The binder covers a largely helical surface of FliS, a flagellar secretion chaperone from Aeromonadales. Methionines, valines, leucines and a tryptophan give this surface a hydrophobic character, with polar and charged side chains among and around them. The binder meets it mainly through its first and third helices.

Target sequence: MYGRNLKAYRKTNLEAELSVADPHRVVQMMFEGLLERLSQAKGAILRKDYEYKADRISKATGIINGLQMSLDDKQDPELAQRMYALYDYMKELLTSASVKLDVAPIDEVIELLLPIKQAWDNIPESEKQKAQAVLDKKGS

Starting binder: QSLLGVMSKFWEFASILIEKTKKVLIEYEDSDLSDEEKKQKVLDLVVDYIKNNKPDIKVSPSDIADIVDLVYDELKNQ

The two are predicted to dock like this:
Amino acid sequence: MYGRNLKAYRKTNLEAELSVADPHRVVQMMFEGLLERLSQAKGAILRKDYEYKADRISKATGIINGLQMSLDDKQDPELAQRMYALYDYMKELLTSASVKLDVAPIDEVIELLLPIKQAWDNIPESEKQKAQAVLDKKGS
Amino acid sequence: QSLLGVMSKFWEFASILIEKTKKVLIEYEDSDLSDEEKKQKVLDLVVDYIKNNKPDIKVSPSDIADIVDLVYDELKNQ
């Protein structure tokens, strides 16, 4: 009895620590992680650490792929198409940076990402609640 | 408004990823599994869930693995 309650107690505490994450925050973390990997790739190019540069650019590309393939073109096909093309352009820039060992294309990717991240960060709470309510209905 | 709509499939994916990452971190807290082994468990759970329940989310396993790395590290280190 005592051991059963202790294990359940520890599991409940860990769940509370992890409860702050939500789908909006996950996307914020993806933008933050993408920017971090781009910064690390620039540093790797500058210090000629090409194995690490390849790893960081590969990870950054994977995050961009995730953002791109989750686009839904039904509600606003023009915006979705523009975002899709923009993510394709970013991947072309990262390939160029990696091949040419040049940080300038990475800086351009960062400049393109910041307005998108800022728009995501400013989504009103009411819109987030609507999206979560749809998930709660499906998940119950 | 239209940004959230365009990324609505990603909201669903993000919810799945959070749930599976939490499940693995809690279930295997006391295990001797490495972070890489735990990340692989998260990846398997997410891929299986999407394949069986959300086939309209078209995400490659290699791209999911990169996102799992990101989210796992953030959740574990925050």
């Amino acid at each position: 009895m005592y051991g059963r309650n202790l294990k359940a107690y520890r599991k409940t505490n860990l769940e509370a620590e992890l409860s702050v994450a939500d789908p909006h925050r996950v996307v914020q973390m993806m933008f933050e992680g993408l920017l971090e990997r781009l910064s690390q790739a620039k540093g790797a190019i500058l210090r000629k650490d090409y194995e690490y540069k390849a790893d960081r650019i590969s990870k950054a590309t994977g995050i961009i792929n995730g953002l791109q393939m989750s686009l839904d073109d039904k509600q606003d096909p023009e915006l979705a198409q523009r975002m899709y093309a923009l993510y394709d352009y970013m991947k072309e820039l990262l390939t160029s940076a990696s091949v040419k060992l040049d940080v300038a294309p990475i800086d351009e990717v960062i400049e393109l990402l910041l307005p998108i991240k800022q728009a995501w960060d400013n989504i009103p709470e009411s819109e987030k609640q609507k999206a979560q309510a749809v998930l709660d209905k499906k998940g119950s | 408004q239209s940004l959230l709509g365009v990324m609505s499939k990603f909201w669903e994916f993000a919810s799945i990823l959070i749930e599976k990452t939490k499940k693995v971190l809690i279930e295997y807290e006391d295990s001797d599994l490495s972070d890489e082994e735990k990340k692989q468990k998260v990846l398997d759970l997410v891929v299986d869930y999407i394949k069986n329940n959300k086939p309209d989310i078209k995400v490659s396993p290699s791209d999911i693995a990169d996102i799992v790395d990101l989210v796992y590290d953030e959740l574990k280190n925050q």

All structures and binding effects here are computed predictions, and experiments could show something different. Each variant is built on the running best, initially the starting binder, and compared with it.

## Variant 1: W11P and I26K

The edits are W11P and I26K, and the predicted hold on the target is looser. In the running best, both positions lie in helix 1: W11 nestles among target P23, H24, W120, K128, A131 and L135, while I26 meets target K11, L14 and E15. The variant cannot be placed reliably on the target, so its contacts are unknown. Proline may disturb the helix, and lysine may be unwelcome beside target K11, but the two effects cannot be separated.

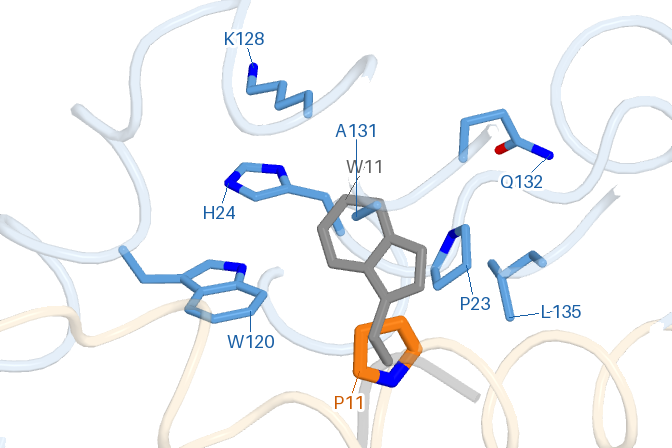
W11P is shown near target P23, H24, W120 and L135, with the old side chain gray, the new one orange and target residues blue. Only one of the repeated predictions is pictured each time, with dashes for its possible hydrogen bonds; only those that persist from model to model count as bonds in the text.

## Variant 2: M7F

Were the binder to take on M7F, predicted binding would be essentially unchanged. In helix 1, M7 rests against target W120, and phenylalanine keeps that contact while reaching target L71 and M83. Touching more of the target does not necessarily help, and M7 stays.

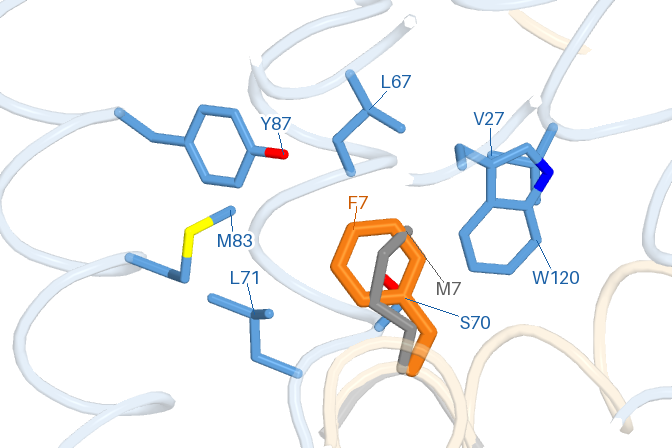
M7F is shown with target L71, M83, Y87 and W120.

## Variant 3: E74H

The E74H variant is expected to roughly keep the affinity of the running best. Glutamate and histidine at this helix 3 position both lie against target M29, which suggests that the contact does not depend on a negative charge. The edit is not kept.

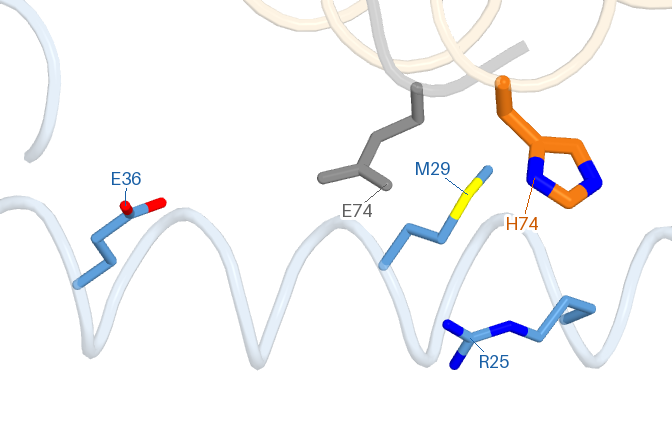
E74H is shown with target R25, M29 and E36.

## Variant 4: K9T

With K9T, the modelled hold is neither tighter nor looser. K9, in helix 1, touches target S70 and D72, whereas the shorter threonine reaches only S70. The lysine's contact with D72 therefore seems to contribute little. The running best stands.

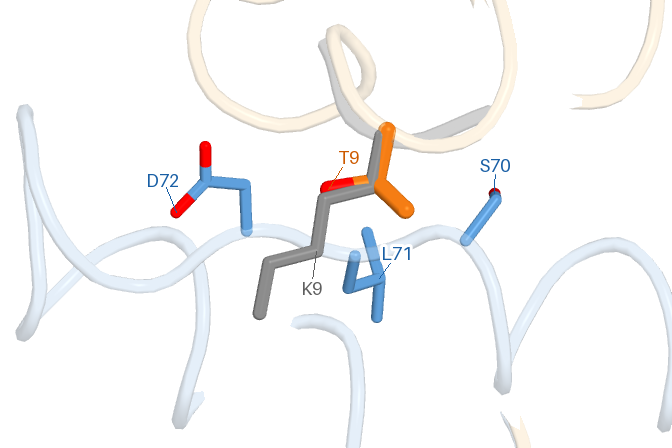
K9T is shown with target S70, L71 and D72.

## Variant 5: S2D and L70Y

Were the binder to take on S2D and L70Y, the predicted result would be weaker binding. S2, in the opening loop, lies against target D76, and L70, in helix 3, meets target M30 and I63. No dependable bound arrangement emerges for the variant. Aspartate could repel target D76, or tyrosine could be too bulky for the leucine's place, but neither edit is tested alone. Both are dropped.

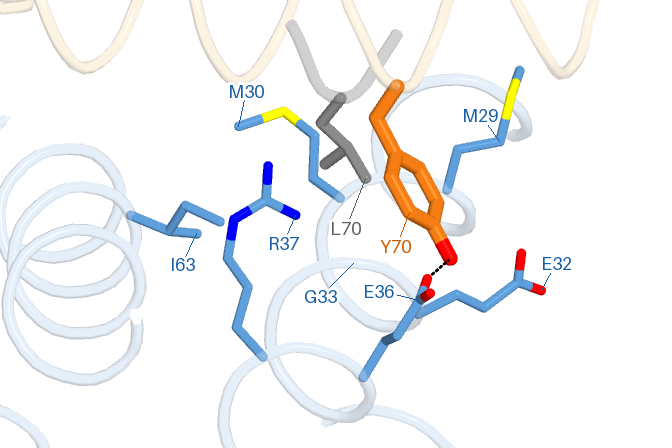
L70Y is shown with target M29, M30, G33, R37 and I63.

## Variant 6: K58R

The K58R variant is predicted to bind about as well as the running best. The binder's loop residue K58 has no consistent target partner, and arginine only grazes target M69. Exchanging one positive side chain for another at the margin appears to matter little, so K58 remains.

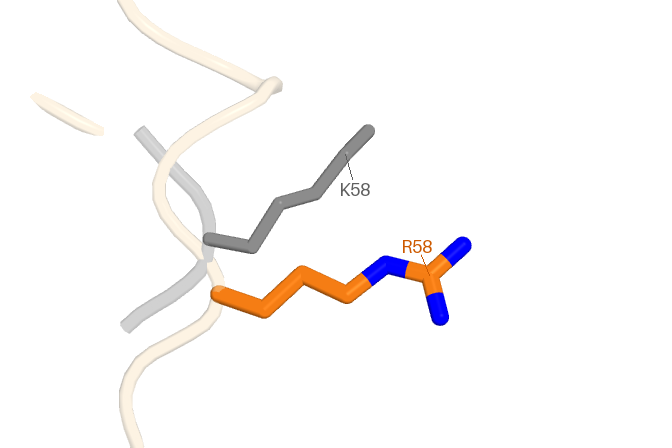
K58R is shown with no target residue near enough to be drawn.

## Variant 7: W11M and I67W

The edits are W11M and I67W, and the computed hold stays about the same. Methionine at binder position 11 retains target P23, W120 and L135 but gives up H24, K128 and A131. In helix 3, W67 keeps the isoleucine's contact with target M30 and adds I63 and G66.

Elsewhere, binder M7 gains target F31 and binder F10 gains target L67, while binder I26 loses target L14 and binder V59 loses target M69. Gains may offset losses, or each edit may be nearly neutral. Neither is carried forward.

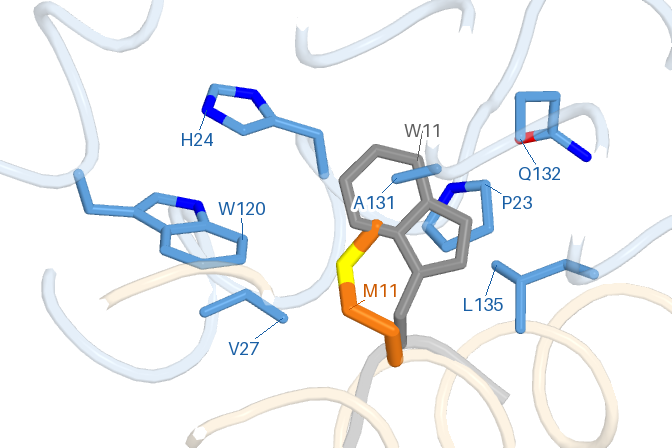
W11M is shown with target P23, H24, W120 and L135.

## Variant 8: W11F

Were the binder to take on W11F, no real change in binding would be expected. The smaller ring preserves the tryptophan's contacts except for target K128, and a backbone hydrogen bond appears between binder F10 and target S70. Phenylalanine seems to cover this patch adequately, but W11 stays.

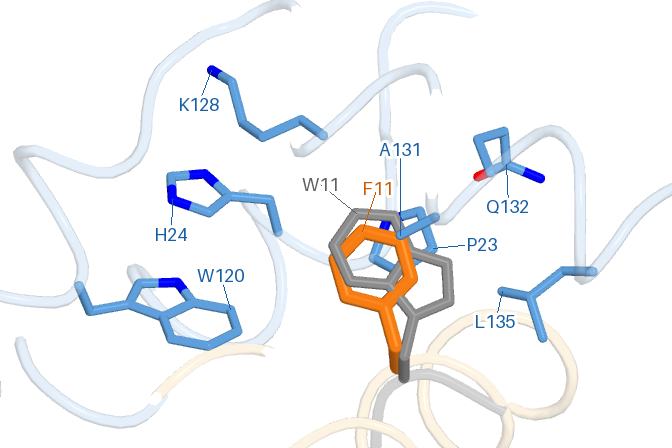
W11F is shown with target P23, H24, W120, K128 and A131.

## Variant 9: W11Y

The W11Y variant is predicted to have much the same affinity as the running best. Tyrosine reaches the same target residues as phenylalanine, while binder V6 loses touch with target L71. Position 11 thus appears to accept any of these aromatic rings, and the running best is unchanged.

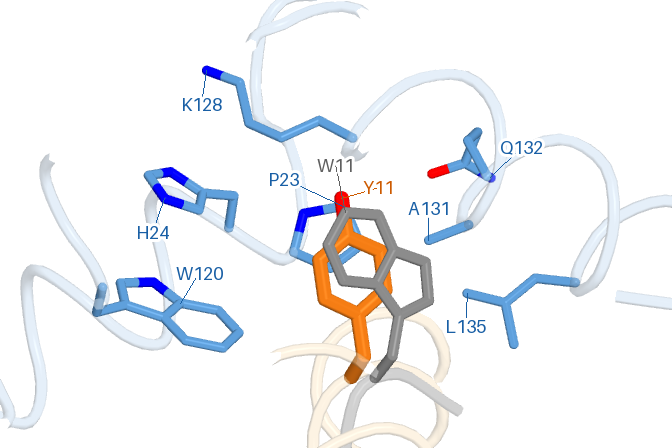
W11Y is shown with target P23, H24, W120, A131 and L135.

## Variant 10: F10L

With F10L, the predicted hold is far tighter. F10, in helix 1, sits against target V27, M30 and S70. Leucine keeps these partners and, although smaller, also reaches target L67. Its branched side chain may fit this mostly hydrophobic site better than a flat ring does.

Other contacts shift too. Binder M7 gains target M83, binder I67 gains target I63, and binder D66 forms a salt bridge with target R37. Meanwhile, binder V6 loses target L71 and binder L70 loses target M30. This suggests that both helices settle differently against the target. F10L is carried forward in the new running best.

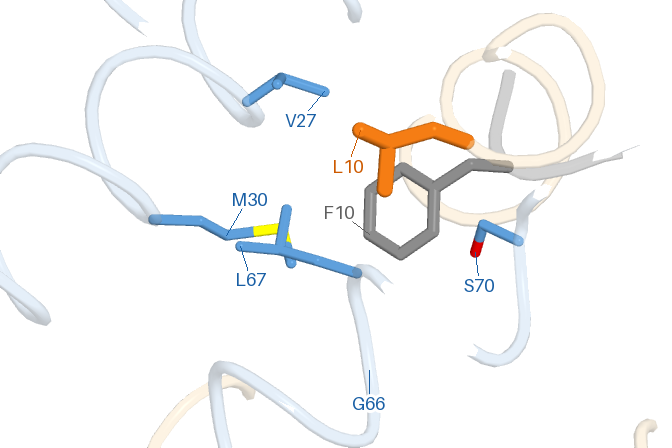
F10L is shown with target V27, M30, L67 and S70.

## Variant 11: F13P

Were the binder to take on F13P, the result would be a large loss of predicted binding. F13 leans on target M69, whereas proline makes no lasting target contact. Binder L10 loses target L67, binder W11 loses target W120, and the salt bridge from binder D66 to target R37 disappears, although binder K9 gains a backbone hydrogen bond with target S70.

Proline lacks the backbone amide hydrogen that a helix relies on, so it probably distorts helix 1 and displaces its neighbours. F13 stays.

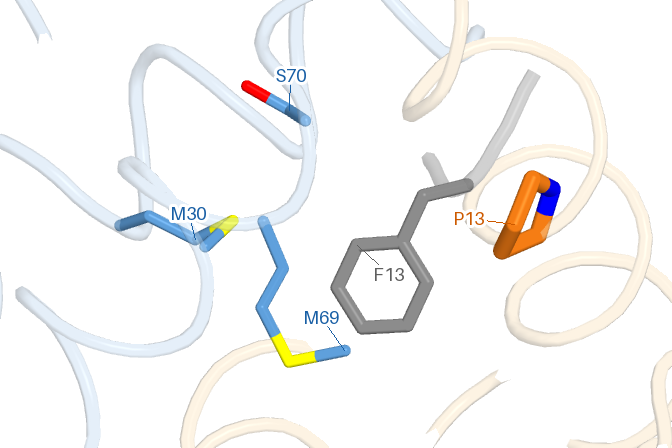
F13P is shown with target M30, M69 and S70.

## Variant 12: A14M

The A14M variant is predicted to lose a great deal of affinity. A14, in helix 1, fits against target P23 and V26, and methionine extends to V27 and M30 as well. Binder S2 also gains contact and a hydrogen bond with target D76. However, binder M7 loses target M83, binder I18 loses target A21, and binder D66 loses its salt bridge with target R37. The longer side chain likely acts as a wedge where alanine allows a close approach. A14 is retained.

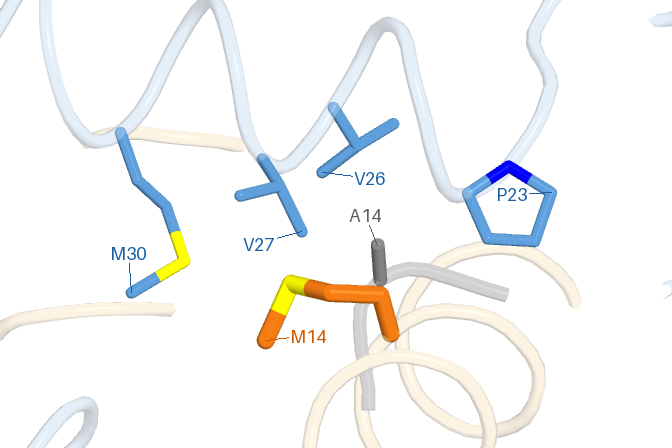
A14M is shown with target P23, V26, V27 and M30.

## Variant 13: D63P

The edit is D63P, and the modelled hold is looser. In helix 3, D63 touches target G62 and N65 and forms a hydrogen bond with N65. Proline stays against both residues but lacks that bond. Its loss, perhaps along with backbone strain, is a plausible cause. The edit is dropped.

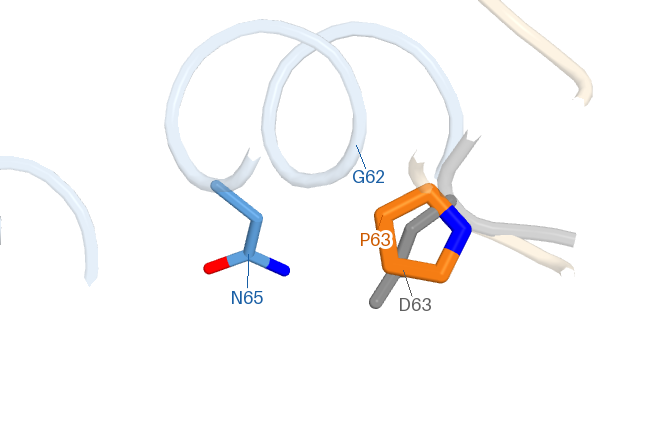
D63P is shown with target G62 and N65.

## Variant 14: Q78K

Were the binder to take on Q78K, computed binding would stay about level. The binder's last residue, Q78, only brushes target E17, L18, V20 and A21. Lysine brushes E17 alone, and binder L75 loses target A21. These peripheral contacts seem dispensable, and the running best stands.

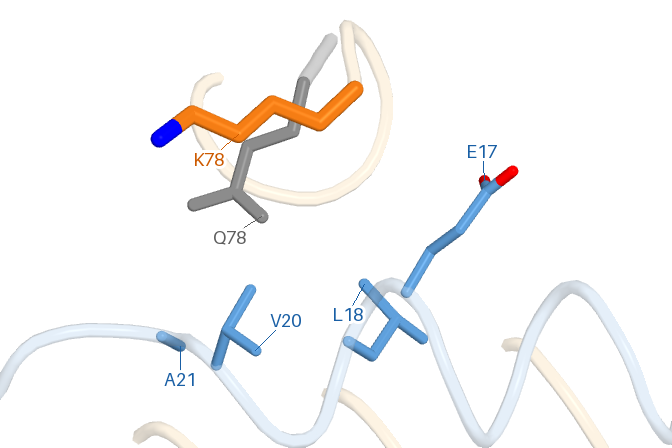
Q78K is shown with target E17, L18, V20 and A21.

## Variant 15: I18L

The I18L variant is expected to gain substantial affinity. In helix 1, I18 meets target A21, D22, P23 and V26, and leucine keeps all but P23. Binder S15 now meets target P23, binder L17 meets target V26, and binder V59 reaches target G66. In exchange, binder M7 loses target M83, binder F13 loses target M69, and binder K22 loses its hydrogen bond to the backbone of target L18.

Leucine is the same size as isoleucine but branches farther from the backbone and generally suits helices better. That shape may let its neighbours approach the target. I18L joins F10L in the running best.

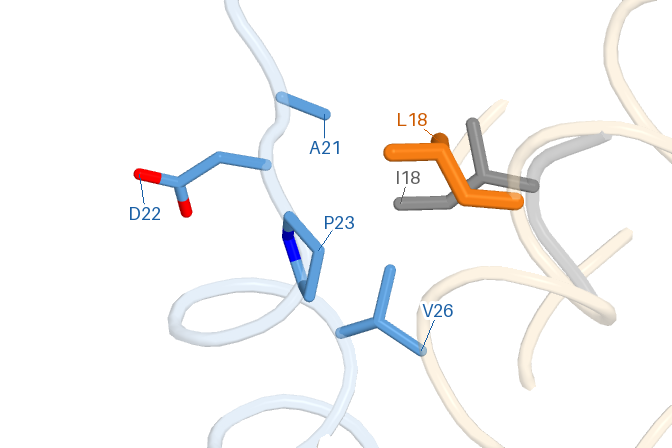
I18L is shown with target A21, D22, P23 and V26.

## Variant 16: E27W

With E27W, the predicted hold neither tightens nor loosens appreciably. At this helix 1 position, glutamate and tryptophan both merely skim target K11. A large ring apparently offers little without a surface to bury against, and E27 stays.

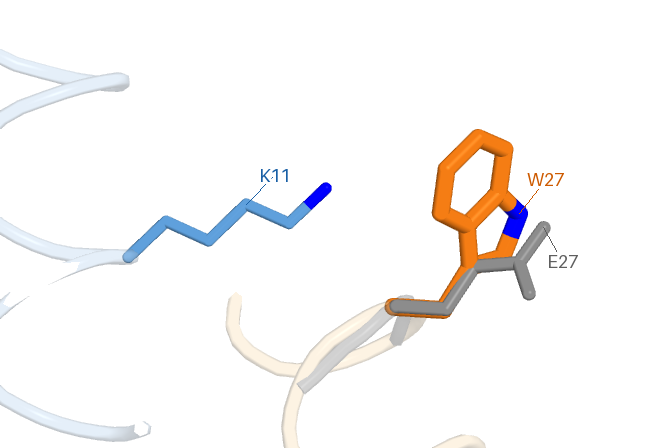
E27W is shown with target K11.

## Variant 17: E29V and L70V

Were the binder to take on E29V and L70V, predicted binding would improve. The loop residue E29 forms a salt bridge with target R10 and touches L14, while valine gives up the bridge and lies against target K11 and L14. In helix 3, L70 meets target M29, R37 and I63, whereas V70 meets target G33 and I63. Binder D66 gains target G62 and binder L75 gains target L18, while binder K9 loses target D72.

A compact valine facing a glycine may let the helices sit closer, and V29 may suit the nonpolar surface of target L14. Neither edit is isolated, so the credit goes to the pair, and both enter the running best.

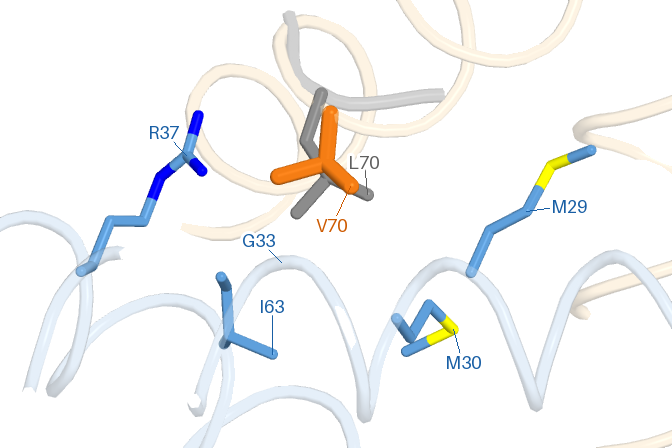
L70V is shown with target M29, G33, R37 and I63.

## Variant 18: Q1M and K20E

The variant with Q1M and K20E is predicted to roughly match the affinity of the running best. Q1, at the binder's tip, makes a backbone hydrogen bond to target D76, while methionine has no stable partner. Position 20, in helix 1, makes no sustained target contact with either charge. Neither position appears critical, and the edits are not kept.

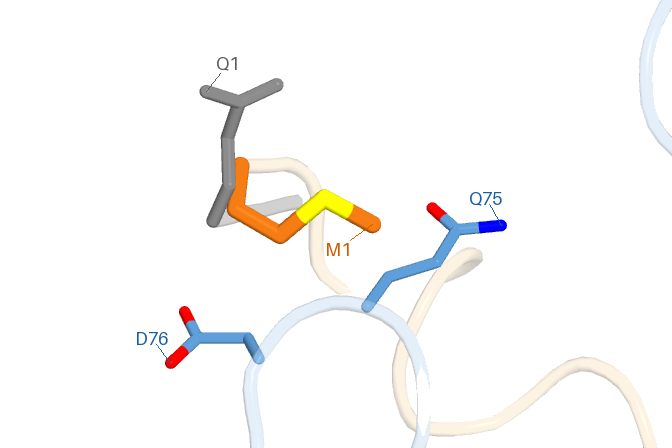
Q1M is shown with target Q75 and D76.

## What the predictions favor

The best design overall carries F10L, I18L, E29V and L70V. It is predicted to bind far better than the starting binder, and its interface is modelled with confidence.

Final binder: QSLLGVMSKLWEFASILLEKTKKVLIEYVDSDLSDEEKKQKVLDLVVDYIKNNKPDIKVSPSDIADIVDVVYDELKNQ

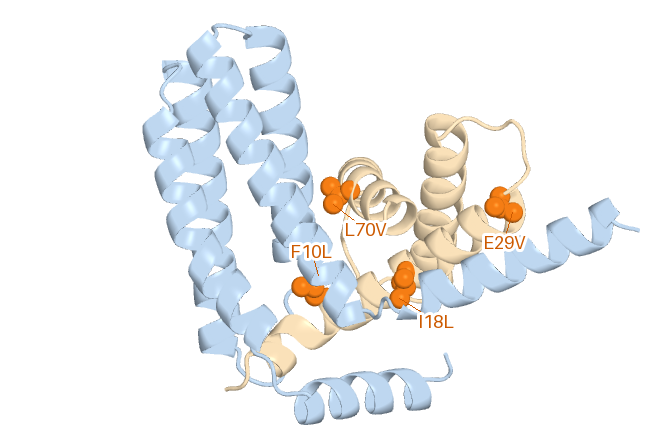
The whole final complex is shown with the target pale blue, the binder pale orange and the side chains that differ from the start as orange spheres.

Against FliS, the predictions favor an unbroken helix 1 with a closely fitted hydrophobic face. The clearest preferences are leucine at binder position 10, against target V27, M30 and L67, and leucine at position 18, against target A21, D22 and V26. Between them, position 14 favors a small alanine over methionine, and position 11 accepts tryptophan, phenylalanine or tyrosine beside target P23 and W120. Binder L3, L4, V6 and M7 extend this face, although only M7 is varied here.

On helix 3, the favored design hydrogen bonds to target N65 through D63, covers target M30 and I63 with I67, and pairs D69 with target R37. Valines at binder positions 29 and 70 are favored as a pair.

The predictions argue against proline at binder positions 13 and 63 and bulk at position 14. They also disfavor W11P with I26K and S2D with L70Y, without showing which edit is responsible. Changes of charge or size at the margins do little, and the largest predicted gains come from hydrophobic side chains of equal or smaller size that seem to fit the target's shape better.